# Reshaping a minibinder's interface with a PadR family regulator

The starting design is an 83-residue minibinder whose three helices lie against a largely helical surface of its target, a PadR family transcriptional regulator from Candidatus Woesearchaeota archaeon. Every complex described here is a computed model, and every binding outcome is a prediction drawn from such models.

Target sequence: MDGCLKLAVLKRLSRKPLAGYGLMQAIAEETGWKPSPGSMYPLLNTLVKENLATVKEEGRRRIYTITKDGSAALQELLGQNRAVFERLAGQLRVCSPNHPADDDMRLIGERLSKGEAPFGWLTHDVLETRRLVLQVAGKKASEADKRLIRRAFAQLISTLRRAA

Starting binder sequence: MSLAEKLEEDLEKAIKELKKAAKEVKKAKEENGNSPATLAFKKKVLEEARSVIIDIMQTGPNLPLKVVQKLADKMDEILELLQ

This is the structural model for those sequences.
Amino acid sequence: MDGCLKLAVLKRLSRKPLAGYGLMQAIAEETGWKPSPGSMYPLLNTLVKENLATVKEEGRRRIYTITKDGSAALQELLGQNRAVFERLAGQLRVCSPNHPADDDMRLIGERLSKGEAPFGWLTHDVLETRRLVLQVAGKKASEADKRLIRRAFAQLISTLRRAA
Amino acid sequence: MSLAEKLEEDLEKAIKELKKAAKEVKKAKEENGNSPATLAFKKKVLEEARSVIIDIMQTGPNLPLKVVQKLADKMDEILELLQ
Repeated sequence: MDGCLKLAVLKRLSRKPLAGYGLMQAIAEETGWKPSPGSMYPLLNTLVKENLATVKEEGRRRIYTITKDGSAALQELLGQNRAVFERLAGQLRVCSPNHPADDDMRLIGERLSKGEAPFGWLTHDVLETRRLVLQVAGKKASEADKRLIRRAFAQLISTLRRAA
Repeated sequence: MSLAEKLEEDLEKAIKELKKAAKEVKKAKEENGNSPATLAFKKKVLEEARSVIIDIMQTGPNLPLKVVQKLADKMDEILELLQ
């Protein structure tokens, strides 16, 4: 994972020192998706080896703390993500100025520049729903199934409007 | 396959289809100018491009930066075809 889990870990360590389990929980809570120990601990070992984080044993836990070099790496990653988004959003504004979604894209860009998931704690649910919708929309469905799915979406939309 | 890998695969597929559509918009513009039909077609393809860009940005925190940059470069090409 050349950058995505690395960014998430460095961001959380920039707030406070954390154990590996605490990092997995914080990422899951903020995005809805929990990284596996099999991906987390090799990354943490790499960060320590590269001096982007230090590790200290406190009882039975290993506590990771971001270094000055780790903070610099975080800022570079945030800048790279922001630059990609700003480039694409800028081209869209040239092609389609004053689009109603421009405010949404601005919010997404602001969250990405802070290393935050654009949909926050809904991120996993949003991405999984998108994946499933693409699979379902490509198949013939009974009229009963179509009505059931449309009703579920209507309920979701109604709920989101109340929460907004 | 992880959710991120599935989304990357879906994004590549969507980008490929979008590029085909953008080429058709360019061809229509070359043949018919900016007729109302051509502009309506361009607008539909731009809405699809916007959706894909949002998907790239949402998925990006879970993908290697090189992959995000590659997908973004493909979108640059598509948006240039649409201008």

On binder helix 2, I53, I54 and M57 meet a hydrophobic patch made of target F85, L88, L92, M105, I108 and L112, while binder R50 and D55 form salt bridges with target D102 and R130, respectively. Helix 3 follows the target from Q80 to C95, and helix 1 reaches the region around target L127 and R131. Each variant is built from, and compared with, the current lead, the best design up to that point.

## Helix 2 and the hydrophobic patch

I53F leaves predicted affinity about level. The isoleucine rests against target L88 and L92, and the larger phenylalanine keeps both while extending to Q91 and C95. A wider footprint is not automatically a better one, and the starting design remains the current lead.

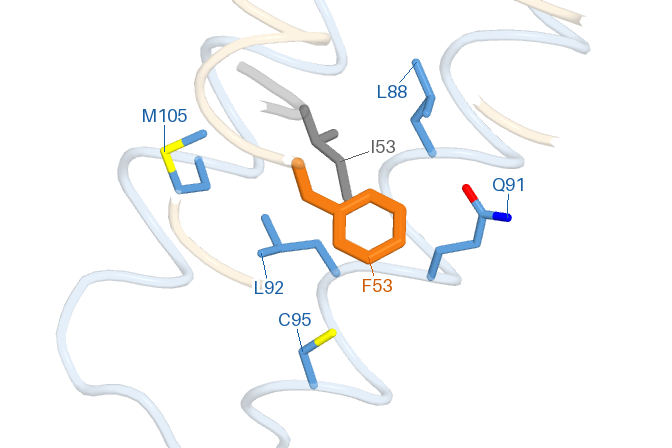
I53F beside target L88, Q91, L92 and C95, with the old side chain gray, the new one orange and target residues blue. Here and below, any dashes link polar atoms that lie close in one sampled model; only those that persist from model to model count as bonds in the text.

With I54S, predicted affinity rises. Isoleucine touches target M105 and I108, whereas serine reaches only M105, and binder M57 gains contact with target L92. The smaller side chain may let the neighboring methionine settle more comfortably into the patch. This variant becomes the current lead.

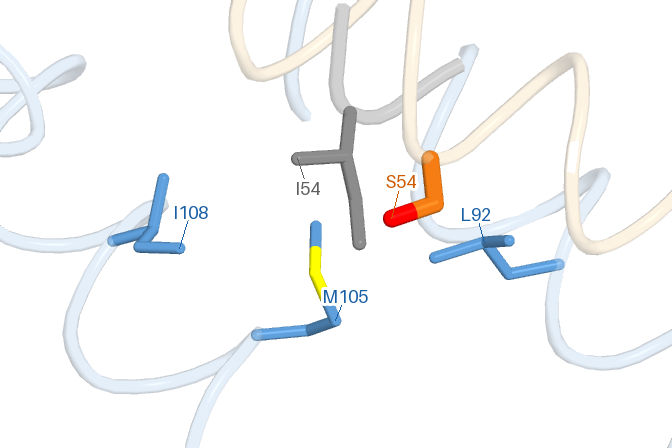
I54S with target L92, M105 and I108.

M57E+L65A sends predicted affinity sharply down. In the current lead, binder M57 nestles among target F85, L88, L92 and M105, and binder L65 lies against target Q80 and V84. The variant cannot be placed reliably on the target, so its contacts are unknown. Burying a charge among hydrophobic residues is a likely cost, though shortening the leucine may also matter. Neither replacement is kept.

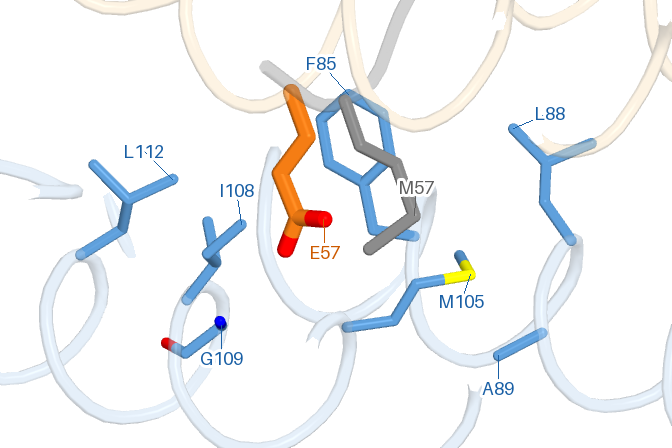
M57E amid target F85, L88, M105, I108 and L112.

## Around target R130 and Q80

D55S makes little difference to predicted affinity. Serine trades the aspartate's salt bridge with target R130 for a hydrogen bond, and a separate bridge from binder D10 to target R131 disappears. A negative charge at position 55 therefore seems dispensable, but the current lead retains D55.

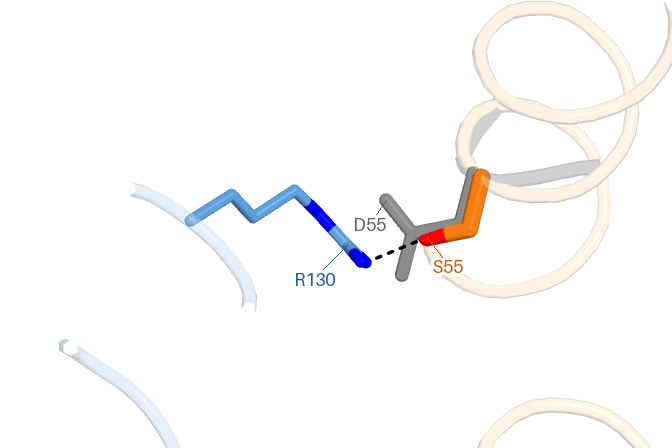
D55S next to target R130.

Predicted affinity also holds steady with D55E. The longer glutamate preserves the salt bridge to target R130. New contacts appear elsewhere, with target F85, L88 and A89, but bring no clear benefit, and the replacement is not adopted.

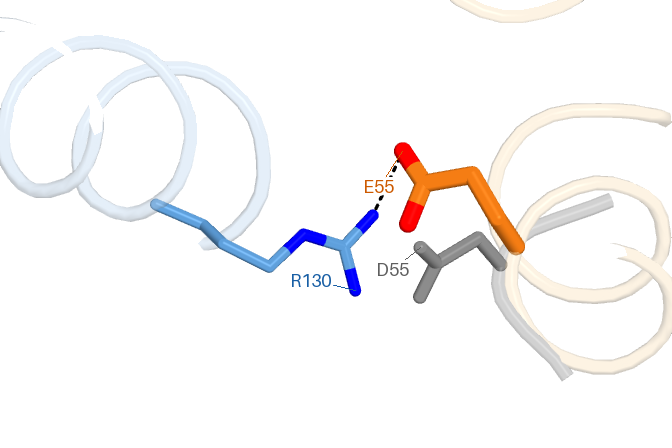
D55E next to target R130.

L65H causes a steep fall in predicted affinity. Leucine leans on target Q80 and V84; histidine keeps Q80 and hydrogen bonds to N81, but leaves V84. The whole binder shifts, gaining contacts with target H99 and M105 while helix 1 loses interactions with target H124, E128 and R131. The polar ring probably seats helix 3 less well than leucine does, despite its hydrogen bond. L65 stays.

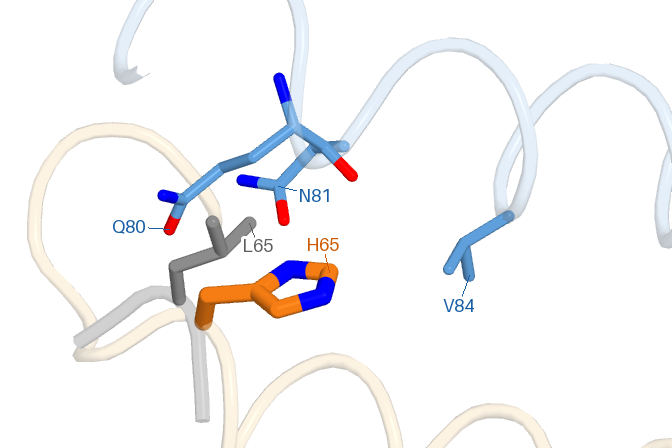
L65H with target Q80, N81 and V84.

Predicted affinity rises with Q58I+T59N. Position 58 contacts target F119 before and after, and position 59 only grazes target L127 and R130 in either form. Binder M57 picks up target A89 and L112, and binder L65 picks up target N81. Binder L3 loses target H124 and E128, while binder K6 no longer sits near the similarly charged target R131. A hydrophobic partner for F119 and reduced repulsion are both plausible benefits, but neither replacement can be credited alone. Both join I54S in the current lead.

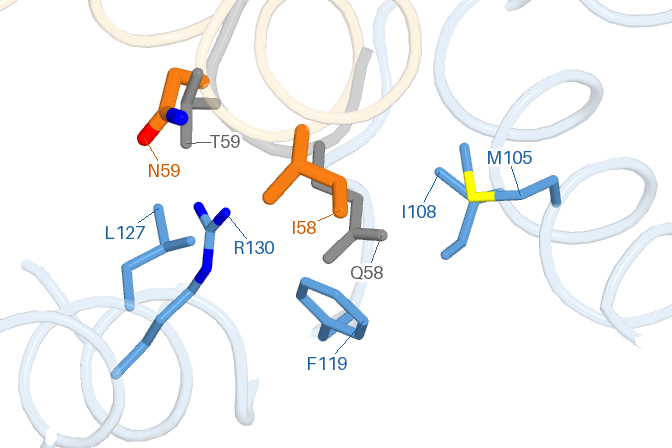
Q58I+T59N near target M105, I108, F119, L127 and R130.

## Toward target C95 and the rim

R50A has essentially no effect on predicted affinity. Arginine lies along target L92, C95 and H99, hydrogen bonds to H99 and pairs with D102, whereas alanine merely brushes L92, C95 and S96. The contacts alone do not explain this tolerance, although polar bonds often earn little more than it costs to strip water from the partners. R50 is retained.

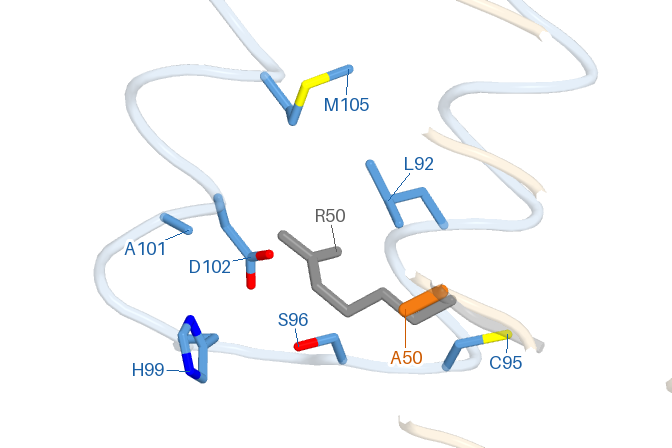
R50A with target L92, C95, S96, H99 and D102.

For K42R, predicted affinity is about the same. Neither lysine nor arginine engages the target consistently, and the positive charge is conserved, so the current lead stands.

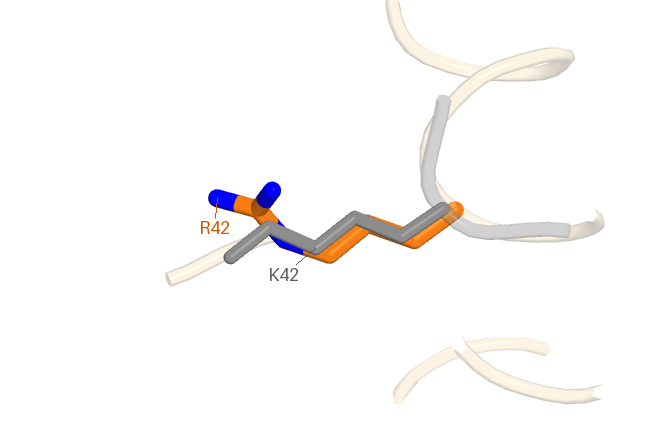
K42R on the binder, with no target residue near enough to draw.

M75S likewise leaves predicted affinity flat. Both side chains only skim target Q91. Contacts elsewhere reshuffle, with binder L79 gaining target V94 and binder S54 losing target M105, among other changes, to no net advantage. The replacement is set aside.

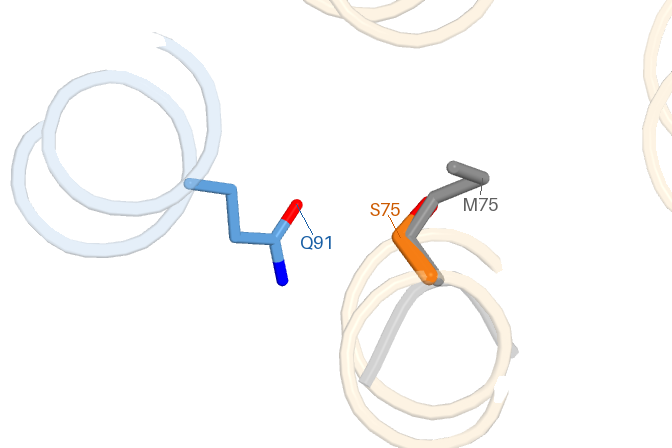
M75S beside target Q91.

## Along the target helix bearing L88

With A72N, predicted affinity falls a long way. Alanine fits against target R87 and L88, and its backbone hydrogen bonds to target Q91. Modeling finds no trustworthy arrangement for the variant. The helices probably approach too closely here to admit a larger, polar amide, and A72 is kept.

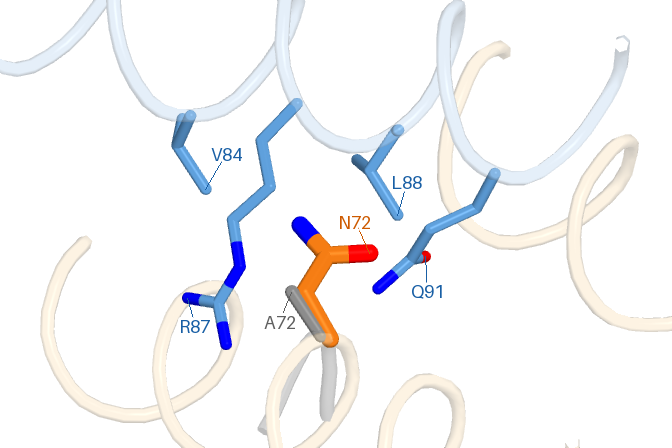
A72N overlaid on the earlier design's pose, with target V84, R87, L88 and Q91.

I56V scarcely moves predicted affinity. Valine is one carbon smaller yet still reaches target L88, as isoleucine does, so either branched hydrophobic residue seems adequate. The current lead is unchanged.

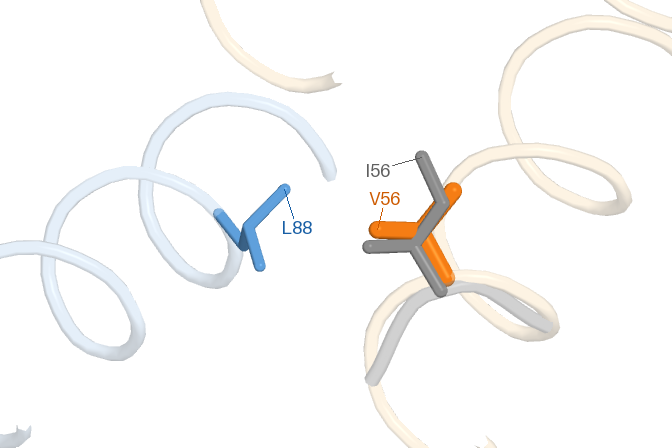
I56V against target L88.

Predicted affinity stays level with R50K. Lysine keeps target L92 and hydrogen bonds to S96, giving up the arginine's interactions with C95, H99 and D102. Together with R50A, this suggests that the arginine's polar network contributes little overall. Lysine is not carried forward.

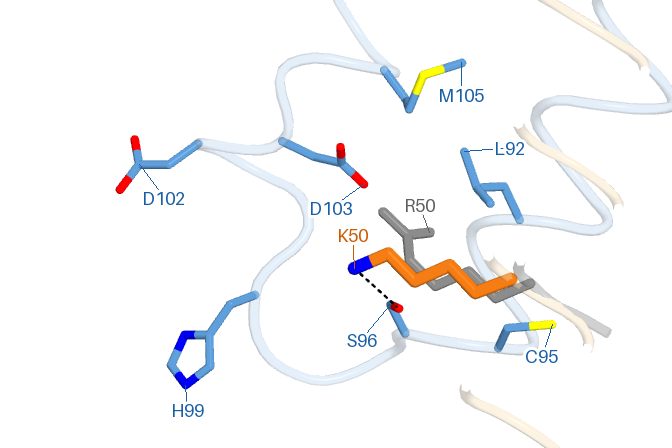
R50K with target L92, C95, S96, H99 and D102.

M75F produces no appreciable change in predicted affinity. The ring, like methionine, makes only glancing contact with target Q91, while binder L79 gains target V94 and binder A72 loses target L88. Position 75 appears indifferent to both a small polar residue and a large aromatic one, and methionine remains.

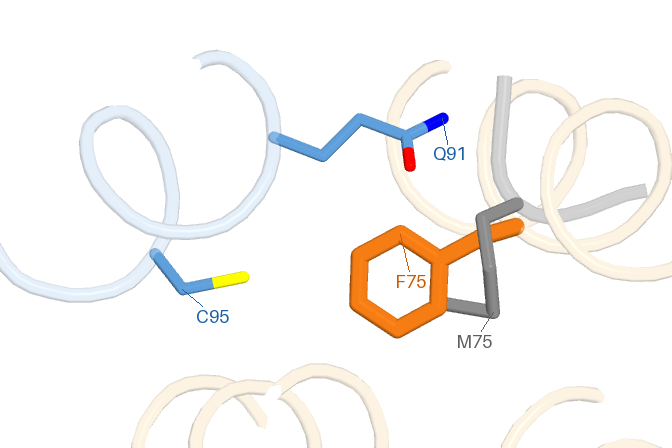
M75F near target Q91 and C95.

## The later turns of helix 2 and the adjoining loop

Predicted affinity falls with D55I+P64L. Isoleucine cannot form the aspartate's salt bridge and hardly reaches target R130. In the loop, leucine touches target D2, where proline has no lasting contact. Losing a polar partner for R130 could be the cost, which would fit the tolerance of serine and glutamate, but removing proline could also loosen the loop. The pair is dropped.

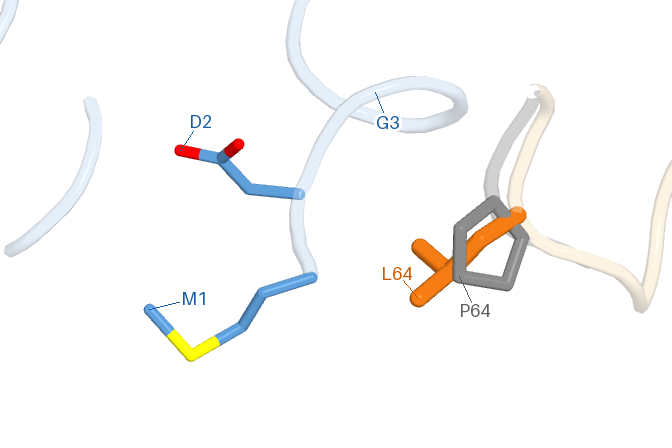
P64L beside target M1, D2 and G3.

G60A raises predicted affinity. Glycine is only marginally in touch with target F85, while alanine's methyl group sits against the ring. Binder M57 exchanges target A89 for L92, binder L79 gains target V94, and binder P61 loses target L112. Alanine probably fills a small gap, and it may also steady the end of helix 2, since it favors helices more than glycine does. G60A enters the current lead.

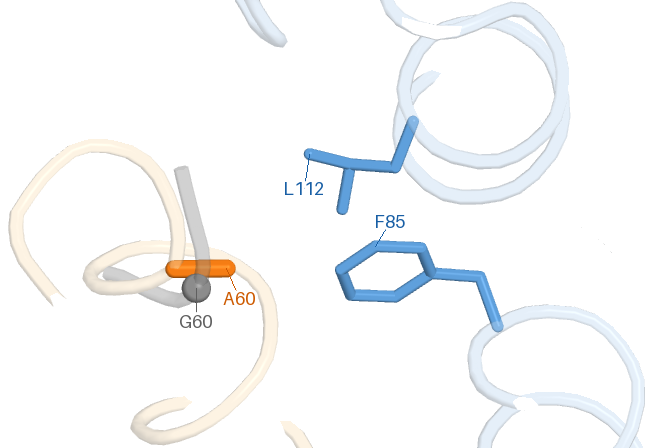
G60A with target F85 and L112.

S54L+D55Q brings a large fall in predicted affinity. Leucine adds target L92 to the serine's contact with M105, and glutamine gives up the salt bridge, retaining only a faint touch on target R130. Helix 3 gains target V84 but loses contacts with N81, F85 and L88. Bulk at position 54 may disturb the seating of both helices, in keeping with serine's advantage over isoleucine, though the two replacements cannot be separated. Neither is retained.

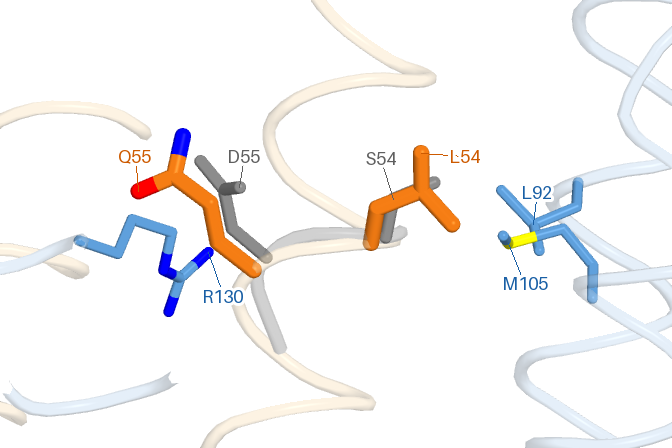
S54L+D55Q with target L92, M105 and R130.

## The interface as a whole

The best design carries I54S+Q58I+T59N+G60A. Its predicted affinity is far above that of the starting design, and its interface is modeled with confidence.

Final binder sequence: MSLAEKLEEDLEKAIKELKKAAKEVKKAKEENGNSPATLAFKKKVLEEARSVISDIMINAPNLPLKVVQKLADKMDEILELLQ

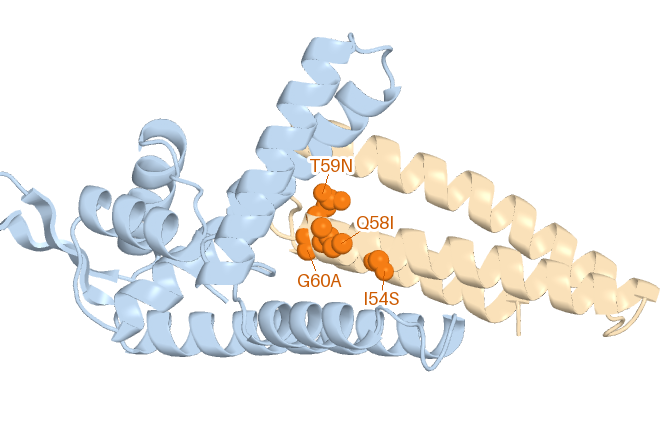
The whole final complex, with the target pale blue, the binder pale orange and side chains that differ from the start as orange spheres.

The predictions favor a closely fitted hydrophobic center. Binder I53, I56, M57 and I58 cover target L88, L92, M105, L112 and F119, with small side chains among them: serine at 54 by target M105 and alanine at 60 against target F85. The support for I58 comes only in combination with N59. On helix 3, leucine is preferred at 65 and alanine at 72. Binder D73 and D76 pair with target R87, although no variant tests them. At binder position 55, aspartate, glutamate and serine all provide a suitable partner for target R130, while positions 42, 50 and 75 tolerate the replacements tried without benefit.

The predictions argue against histidine at 65 and asparagine at 72. Less directly, because the evidence comes from paired replacements, they also discourage a charge at 57, leucine at 54, and giving up the polar bond at 55 together with the proline at 64. On this target, predicted affinity depends more on matching side-chain size and polarity to each site than on adding contacts.